Client: The chemical problem here is a mixed surface. The site on this DUF86 domain-containing protein, from Bacteria, combines acidic and basic side chains on helices with a loop and tail of proline, threonine and glycine. A binder has to match charges in one place and settle against small, weakly featured residues in another. The binder is an antibody Fv, and residues are numbered sequentially along each chain, not by an antibody scheme.

Target: MDKNIVYLRHILLATGKINEYVNRGGRKLFDKDTAIQDALIKQIEIIGEATRKISEEFKKDYPGVPWKKMVGMRDKLVHDYMGVDLEAVWKTAVEDIPELKKLIEKVLENLTPGT

Starting design, the first parent: VH: DVQLQESGPSLVKPSQTLSLTCSVTGDTIYGAYISWIRKFPGNRLEYMGYVRRSGGTYYNPSLKSRISITRDTSKNQYYLDLNSVTTEDTATYYCANAALKYWGQGTLVTVSA VL: DIVLTQSPATLSVTPGNSVSLSCRASQSVSNYLHWYQQKSHESPRLLIKYASESLSGIPSRFRGRGRGTRFRLSINSVETEDFGMYFCQQSTSLPLTFGGGTKLEIK

What holds this parent on the target?

Consultant: Everything I can say about that, structures and rankings alike, is computed; nobody has measured this binding. In the model, the heavy chain does most of the work. In CDR-H1, H:Asp27 forms a salt bridge with target Lys106, H:Ile29 packs against Tyr62 and Lys106, and H:Tyr33 lies on Thr112 and Pro113. In CDR-H2, H:Arg52 forms salt bridges with Glu57 and Asp61, while H:Arg53 and H:Ser54 also engage Asp61. H:Asn97 in CDR-H3 hydrogen-bonds to Asn110. The light chain adds L:Leu96, against Pro113.

Client: Start with the charge in CDR-H1. What does D27S on the heavy chain do?

Consultant: Predicted binding is reduced, so the parent stays as it is. H:Asp27 pairs its negative charge with the positive charge of target Lys106. H:Ser27 is smaller and neutral, and it makes no lasting contact with the target. H:Ile29 picks up packing on Val107, but L:Leu96 loses Pro113. The likely reason is the missing charge pair, which a serine cannot replace.

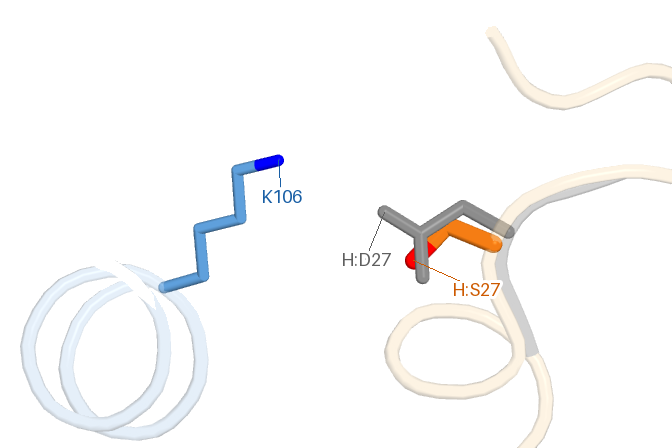
Heavy-chain D27S beside target Lys106, with the old side chain in gray, the new one in orange and the target residue in blue. The close-ups each come from a single predicted structure, whose polar contacts are dashed; the description keeps to bonds found in a majority of the models.

Client: Next, CDR-H2. How does R53V on the heavy chain fare?

Consultant: This mutant is also predicted to bind less well, and the parent is kept. The side chain of H:Arg53 hydrogen-bonds to the backbone of target Asp61 and packs on both Asp61 and Pro63. H:Val53 keeps only the packing on Asp61. Elsewhere, H:Tyr30 gains a hydrogen bond to Glu109 and H:Lys101 a salt bridge with it, while H:Arg52 loses its packing on Glu57. I infer that valine is too short and too nonpolar to replace what arginine does here.

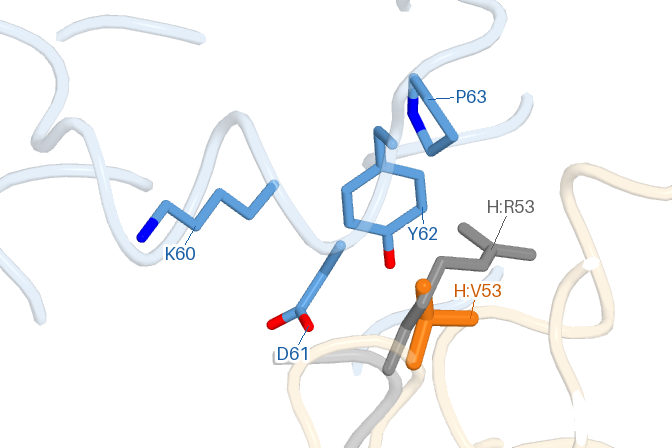
Heavy-chain R53V, shown with target residues Lys60, Asp61, Tyr62 and Pro63.

Client: And I29T, back in CDR-H1?

Consultant: Predicted binding is essentially unchanged, so the mutation is not carried forward. H:Ile29 packs on target Tyr62 and Lys106, and its backbone hydrogen-bonds to Asn110. H:Thr29 keeps all of these contacts. Threonine is close to isoleucine in size and also branched, which probably lets it fill the same place despite being more polar.

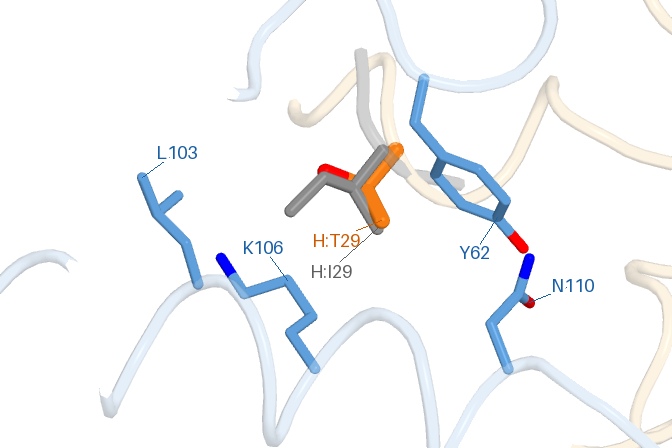
Heavy-chain I29T, shown with target residues Tyr62, Leu103, Lys106 and Asn110.

Client: Turning to the light chain, what comes of L96F in CDR-L3?

Consultant: No real change in predicted binding, and the parent remains. L:Leu96 rests on target Pro113; L:Phe96 moves its packing to neighboring Thr112. H:Ile29 also gains a contact with Leu103. The larger aromatic ring seems to trade one small tail residue for another, with no clear net benefit.

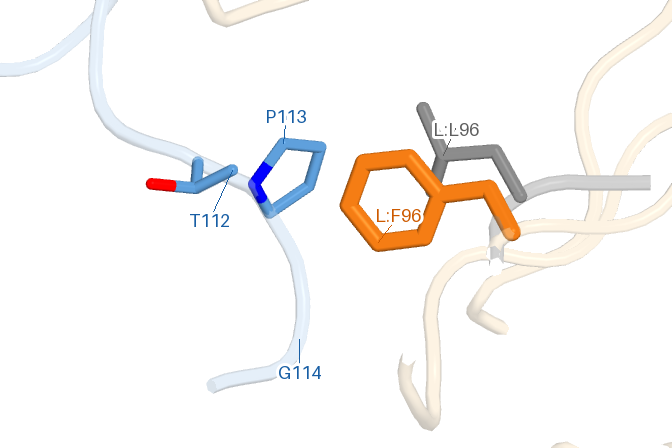
Light-chain L96F, shown with target residues Thr112, Pro113 and Gly114.

Client: Return to H:Arg53 and try an aromatic ring, R53F. Where does that land?

Consultant: Level with the parent, which therefore stays. H:Phe53 gives up arginine's hydrogen bond to the Asp61 backbone but still packs on both Asp61 and Pro63. H:Asp27 now packs on Lys106 and H:Ile29 on Val107, while H:Arg52 loses its packing on Glu57. My inference is that a broad, flat ring against the proline makes up for the lost hydrogen bond, something the smaller valine does not manage.

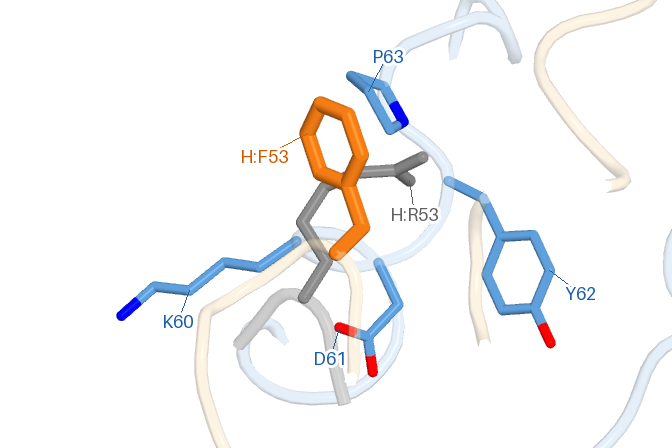
Heavy-chain R53F, shown with target residues Lys60, Asp61, Tyr62 and Pro63.

Client: Does a hydroxyl on that ring matter? Take R53Y.

Consultant: The modelled interaction is neither stronger nor weaker, and the parent does not change. H:Tyr53 packs on target Asp61 and Pro63, as phenylalanine does, and likewise lacks arginine's hydrogen bond. Around it, H:Asp27 gains packing on Lys106, and H:Ile29 reaches Leu103 and Val107. The ring seems to matter more than the hydroxyl, which makes no hydrogen bond to the target in the model.

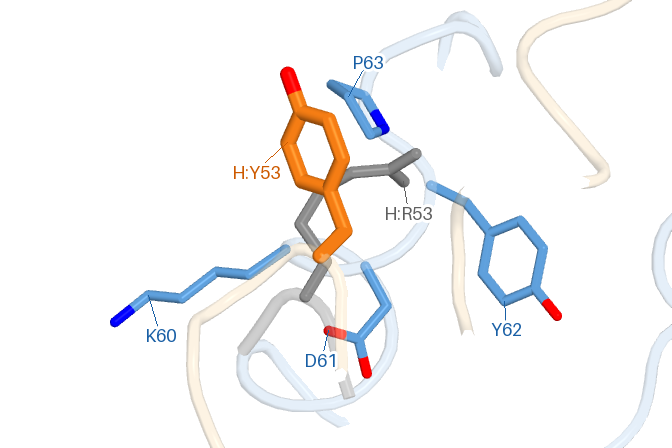
Heavy-chain R53Y, shown with target residues Lys60, Asp61, Tyr62 and Pro63.

Client: What about L94V, in CDR-L3?

Consultant: Predicted binding holds steady; the parent is retained. L:Leu94 has no lasting contact with the target, and L:Val94 only grazes Pro113. H:Ile29 gains packing on Leu103 and H:Ala98 on Thr112, yet neither shifts the ranking. With one modest nonpolar side chain replacing another at the edge of the interface, little seems to be at stake.

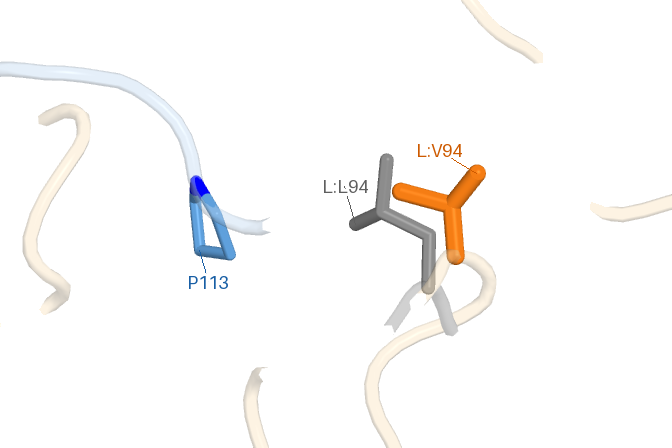
Light-chain L94V, shown with target Pro113.

Client: Nearby, T92L swaps a polar residue for a greasy one. What happens?

Consultant: Again, no meaningful difference, so the parent carries on. L:Thr92 lightly touches target Thr115, and L:Leu92 lightly touches Gly114 instead. H:Ile29 adds a contact with Leu103. Glycine has no side chain for leucine to pack against, which may be why the extra greasy bulk earns nothing.

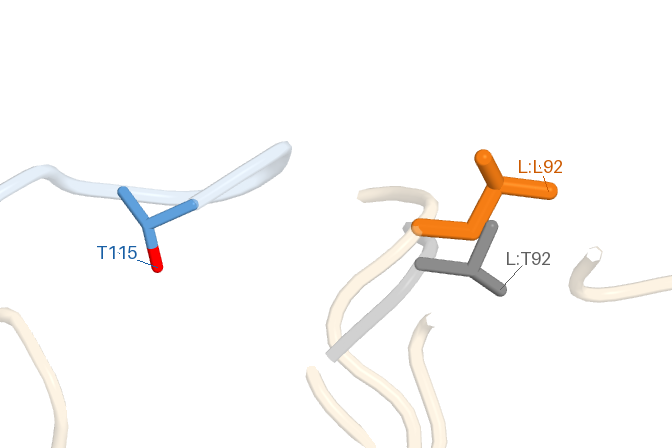
Light-chain T92L, shown with target Thr115.

Client: Now Y33K in CDR-H1, an aromatic ring exchanged for a positive charge. How does it do?

Consultant: Predicted binding is improved, and this mutant becomes the new parent. H:Tyr33 packs on target Thr112 and Pro113; H:Lys33 instead hydrogen-bonds to Thr112. The surroundings shift too. The backbone of H:Ala98 now hydrogen-bonds to Thr112, H:Ala99 packs on Asn110, and L:Tyr32 settles on Pro113. Against that, H:Arg52 loses its salt bridge and packing with Glu57, and L:Leu96 leaves Pro113. One plausible reading is that a long polar side chain suits the threonine here better than a ring does.

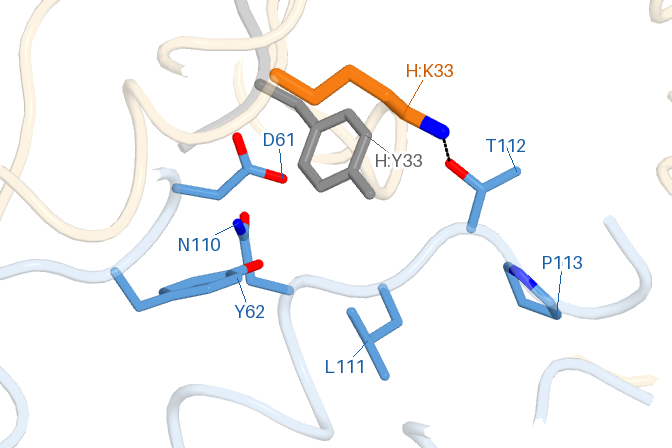
Heavy-chain Y33K, shown with target residues Asp61, Tyr62, Asn110, Leu111, Thr112 and Pro113.

Client: With H:Lys33 in place, does T92L on the light chain read any differently?

Consultant: It does not: predicted binding is unchanged on this background as well, and the Y33K parent stays. L:Thr92 makes slight contact with target Gly114 and Thr115, and L:Leu92 makes the same slight contact with both. A side chain this loosely engaged probably has little influence, whether polar or greasy.

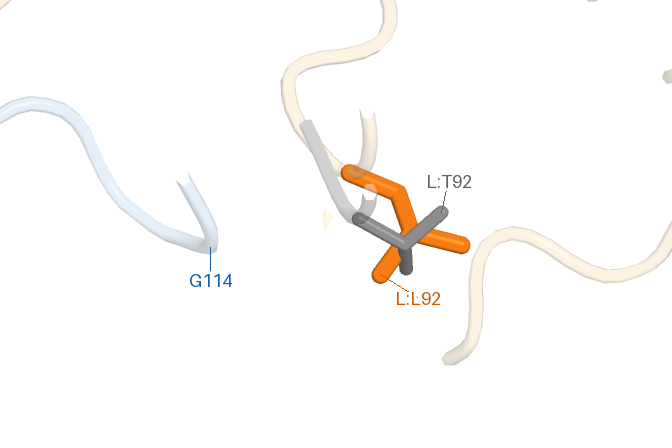
Light-chain T92L on the Y33K parent, shown with target Gly114.

Client: Then the largest ring at the CDR-H2 position, R53W?

Consultant: The ranking barely moves, and the parent is kept. H:Trp53 loses the hydrogen bond to the Asp61 backbone but packs on target Asp61 and Pro63, like the other two aromatics. H:Asp27 gains packing on Lys106, and H:Tyr30 both packs on and hydrogen-bonds to Glu109. In exchange, H:Ile29 loses packing on Asn110 and L:Leu96 loses Thr112. Aromatic packing on the proline again seems to offset the missing hydrogen bond, without surpassing arginine.

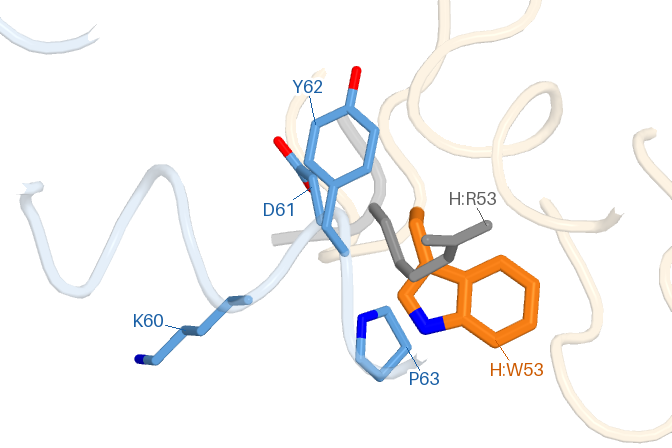
Heavy-chain R53W, shown with target residues Lys60, Asp61, Tyr62 and Pro63.

Client: And T92V, a branched residue at that light-chain position?

Consultant: Predicted binding stays where it was, as does the parent. L:Val92 grazes target Gly114 and Thr115 exactly as L:Thr92 does. Valine and threonine are nearly the same size, so the hydroxyl appears to contribute little here.

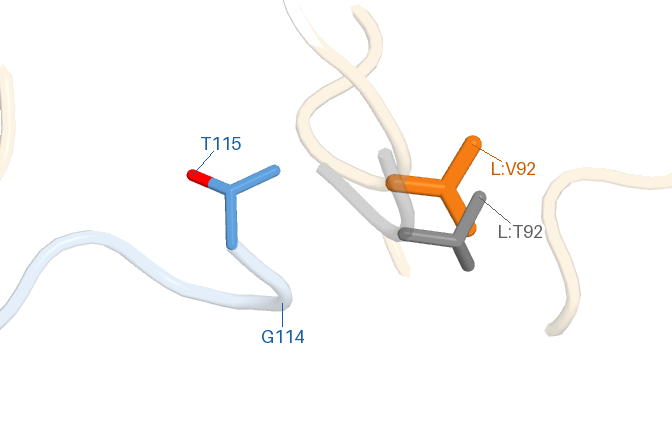
Light-chain T92V, shown with target residues Gly114 and Thr115.

Client: One more at H:53. What does R53P do?

Consultant: It sharply reduces predicted binding, so the parent is unchanged. H:Pro53 loses arginine's hydrogen bond to the Asp61 backbone and the packing on target Pro63, keeping only Asp61. H:Ile29 also loses its backbone hydrogen bond to Asn110 and its packing there, and L:Leu96 leaves Thr112. New contacts from H:Ile29 to Val107 and from H:Tyr30 to Glu109 do not compensate. Like valine, proline is compact and lacks arginine's reach; its rigidity may add to the cost.

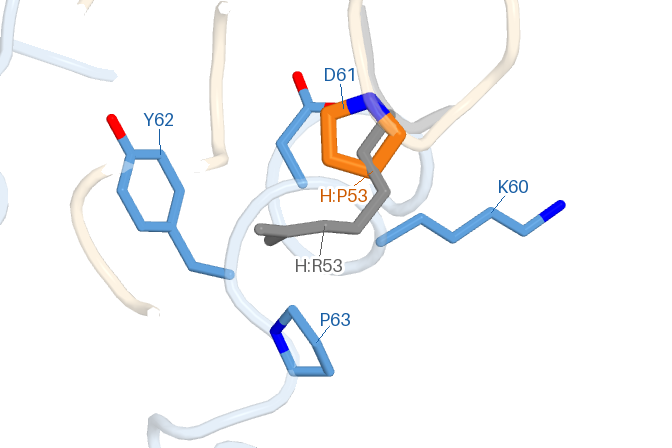
Heavy-chain R53P, shown with target residues Lys60, Asp61, Tyr62 and Pro63.

Client: Move to CDR-H3. How does A98V turn out?

Consultant: The modelled interaction gets much weaker, and the parent stays. Oddly, the residue's own contacts survive: H:Val98, like H:Ala98, packs on target Asn110 and hydrogen-bonds through its backbone to Thr112. The losses are among its neighbors. H:Lys33 drops its hydrogen bond to Thr112, L:Ser91 drops one to the Pro113 backbone, and L:Leu96 comes off Thr112. The added bulk may be disturbing the residues around it.

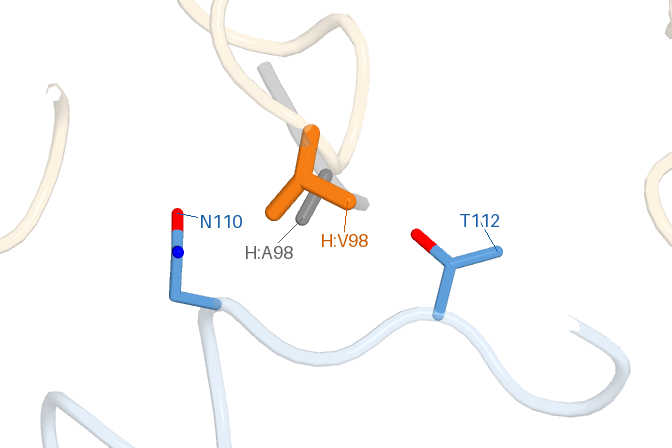
Heavy-chain A98V, shown with target residues Asn110 and Thr112.

Client: In CDR-L2, Y50R replaces a ring with a charged chain. What is the result?

Consultant: An improvement in predicted binding, which makes this mutant the new parent, now carrying both Y33K and Y50R. The contacts don't explain it. L:Tyr50 packs on target Pro113, while L:Arg50 only brushes it. H:Tyr30 also loses packing on Asn110, and L:Leu96 loses Thr112. Counted by contacts alone, this should not be a gain, so the preference for arginine is best taken as an observation without a known cause.

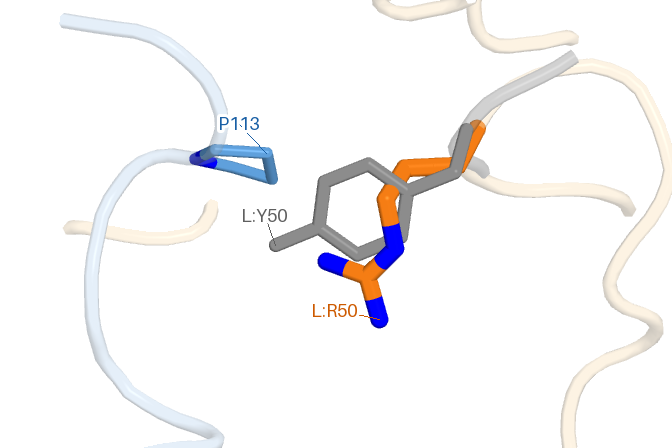
Light-chain Y50R, shown with target Pro113.

Client: On this new parent, what does A98P do in CDR-H3?

Consultant: Predicted binding is reduced, and the mutation is dropped. H:Pro98 keeps the packing on target Asn110 and the backbone hydrogen bond to Thr112, and no other contact is seen to change. The contacts therefore leave the drop unexplained. All I can add is that proline, like valine, is bulkier than alanine, and neither is favored here.

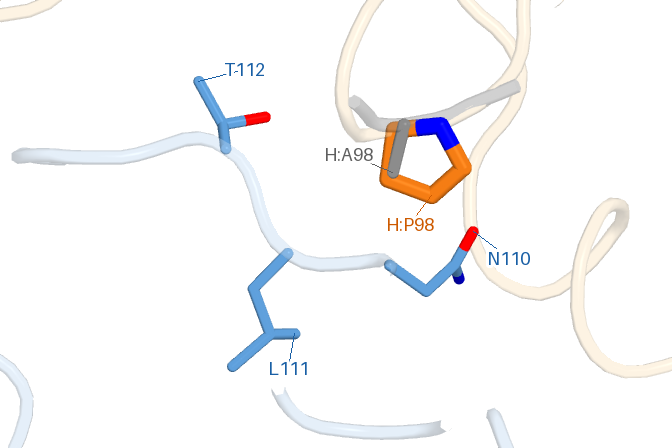
Heavy-chain A98P, shown with target residues Asn110, Leu111 and Thr112.

Client: Y30D would set a second acid near target Lys106. Does the model reward it?

Consultant: No, predicted binding falls steeply, and the parent stands. H:Tyr30 packs on Lys106, and H:Asp30 does form a salt bridge with it. But H:Asn97 loses its hydrogen bond to Asn110, H:Ala98 loses its packing there, and H:Lys33 switches its hydrogen bond from Thr112 to Thr115. L:Leu94 gains packing on Thr115. H:Asp27 already pairs with this lysine in the parent, so a second negative charge may add little to set against those losses.

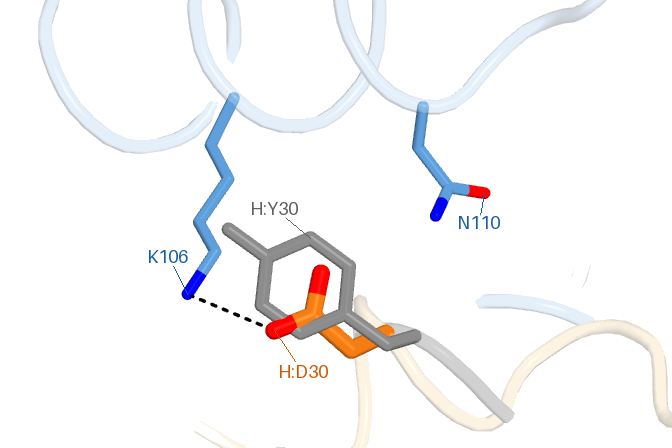
Heavy-chain Y30D, shown with target residues Lys106 and Asn110.

Client: And S54A in CDR-H2, which removes a hydroxyl?

Consultant: About even with the parent, so it is not carried forward. H:Ser54 packs on target Glu57 and Lys60 and hydrogen-bonds to Asp61 through both its side chain and its backbone. H:Ala54 keeps the packing on Lys60 and the backbone hydrogen bond. That surviving backbone bond may be why losing the hydroxyl costs so little.

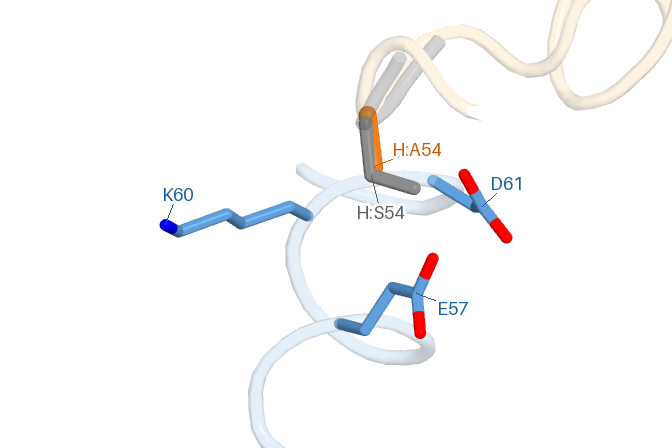
Heavy-chain S54A, shown with target residues Glu57, Lys60 and Asp61.

Client: Which design stands as the overall best?

Consultant: The parent carrying H:Y33K and L:Y50R, with predicted binding improved over the starting design.

Final design: VH: DVQLQESGPSLVKPSQTLSLTCSVTGDTIYGAKISWIRKFPGNRLEYMGYVRRSGGTYYNPSLKSRISITRDTSKNQYYLDLNSVTTEDTATYYCANAALKYWGQGTLVTVSA VL: DIVLTQSPATLSVTPGNSVSLSCRASQSVSNYLHWYQQKSHESPRLLIKRASESLSGIPSRFRGRGRGTRFRLSINSVETEDFGMYFCQQSTSLPLTFGGGTKLEIK

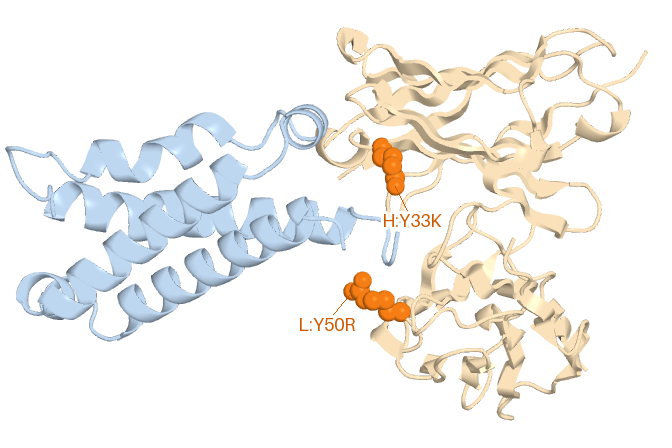
The whole final complex, with the target in pale blue, the binder in pale orange, and the side chains that differ from the start, H:Lys33 and L:Arg50, as orange spheres.

Client: So what does this target want from a binder?

Consultant: The predictions favor a heavy chain that matches the charges on the helices. At H:27 they favor an acid facing target Lys106, since neutral serine ranks lower. A second acid at H:30 is no help, even though it reaches the same lysine; tyrosine is preferred there. H:Arg52 keeps its salt bridge with Asp61 in the final model, though no mutation tests it.

At H:53, the side chain should be long or broad enough to cover Pro63 as well as Asp61. Arginine, phenylalanine, tyrosine and tryptophan rank alike, while valine and proline, which both lose Pro63, rank lower.

Near the threonine and proline of the tail, lysine is favored over tyrosine at H:33, plausibly for its hydrogen bond to Thr112. Arginine is favored over tyrosine at L:50, for reasons the contacts don't show. H:98 is best left as small alanine, since both valine and proline weaken the modelled interaction.

Other positions are more forgiving. Threonine serves as well as isoleucine at H:29, and alanine as well as serine at H:54, where backbone hydrogen bonds persist. In CDR-L3, the changes tried at L:92, L:94 and L:96 make no clear difference, so nonpolar swaps there look like a poor place to seek gains. The things to avoid are losing the acid at H:27, adding one at H:30, putting a compact residue at H:53, and adding bulk at H:98.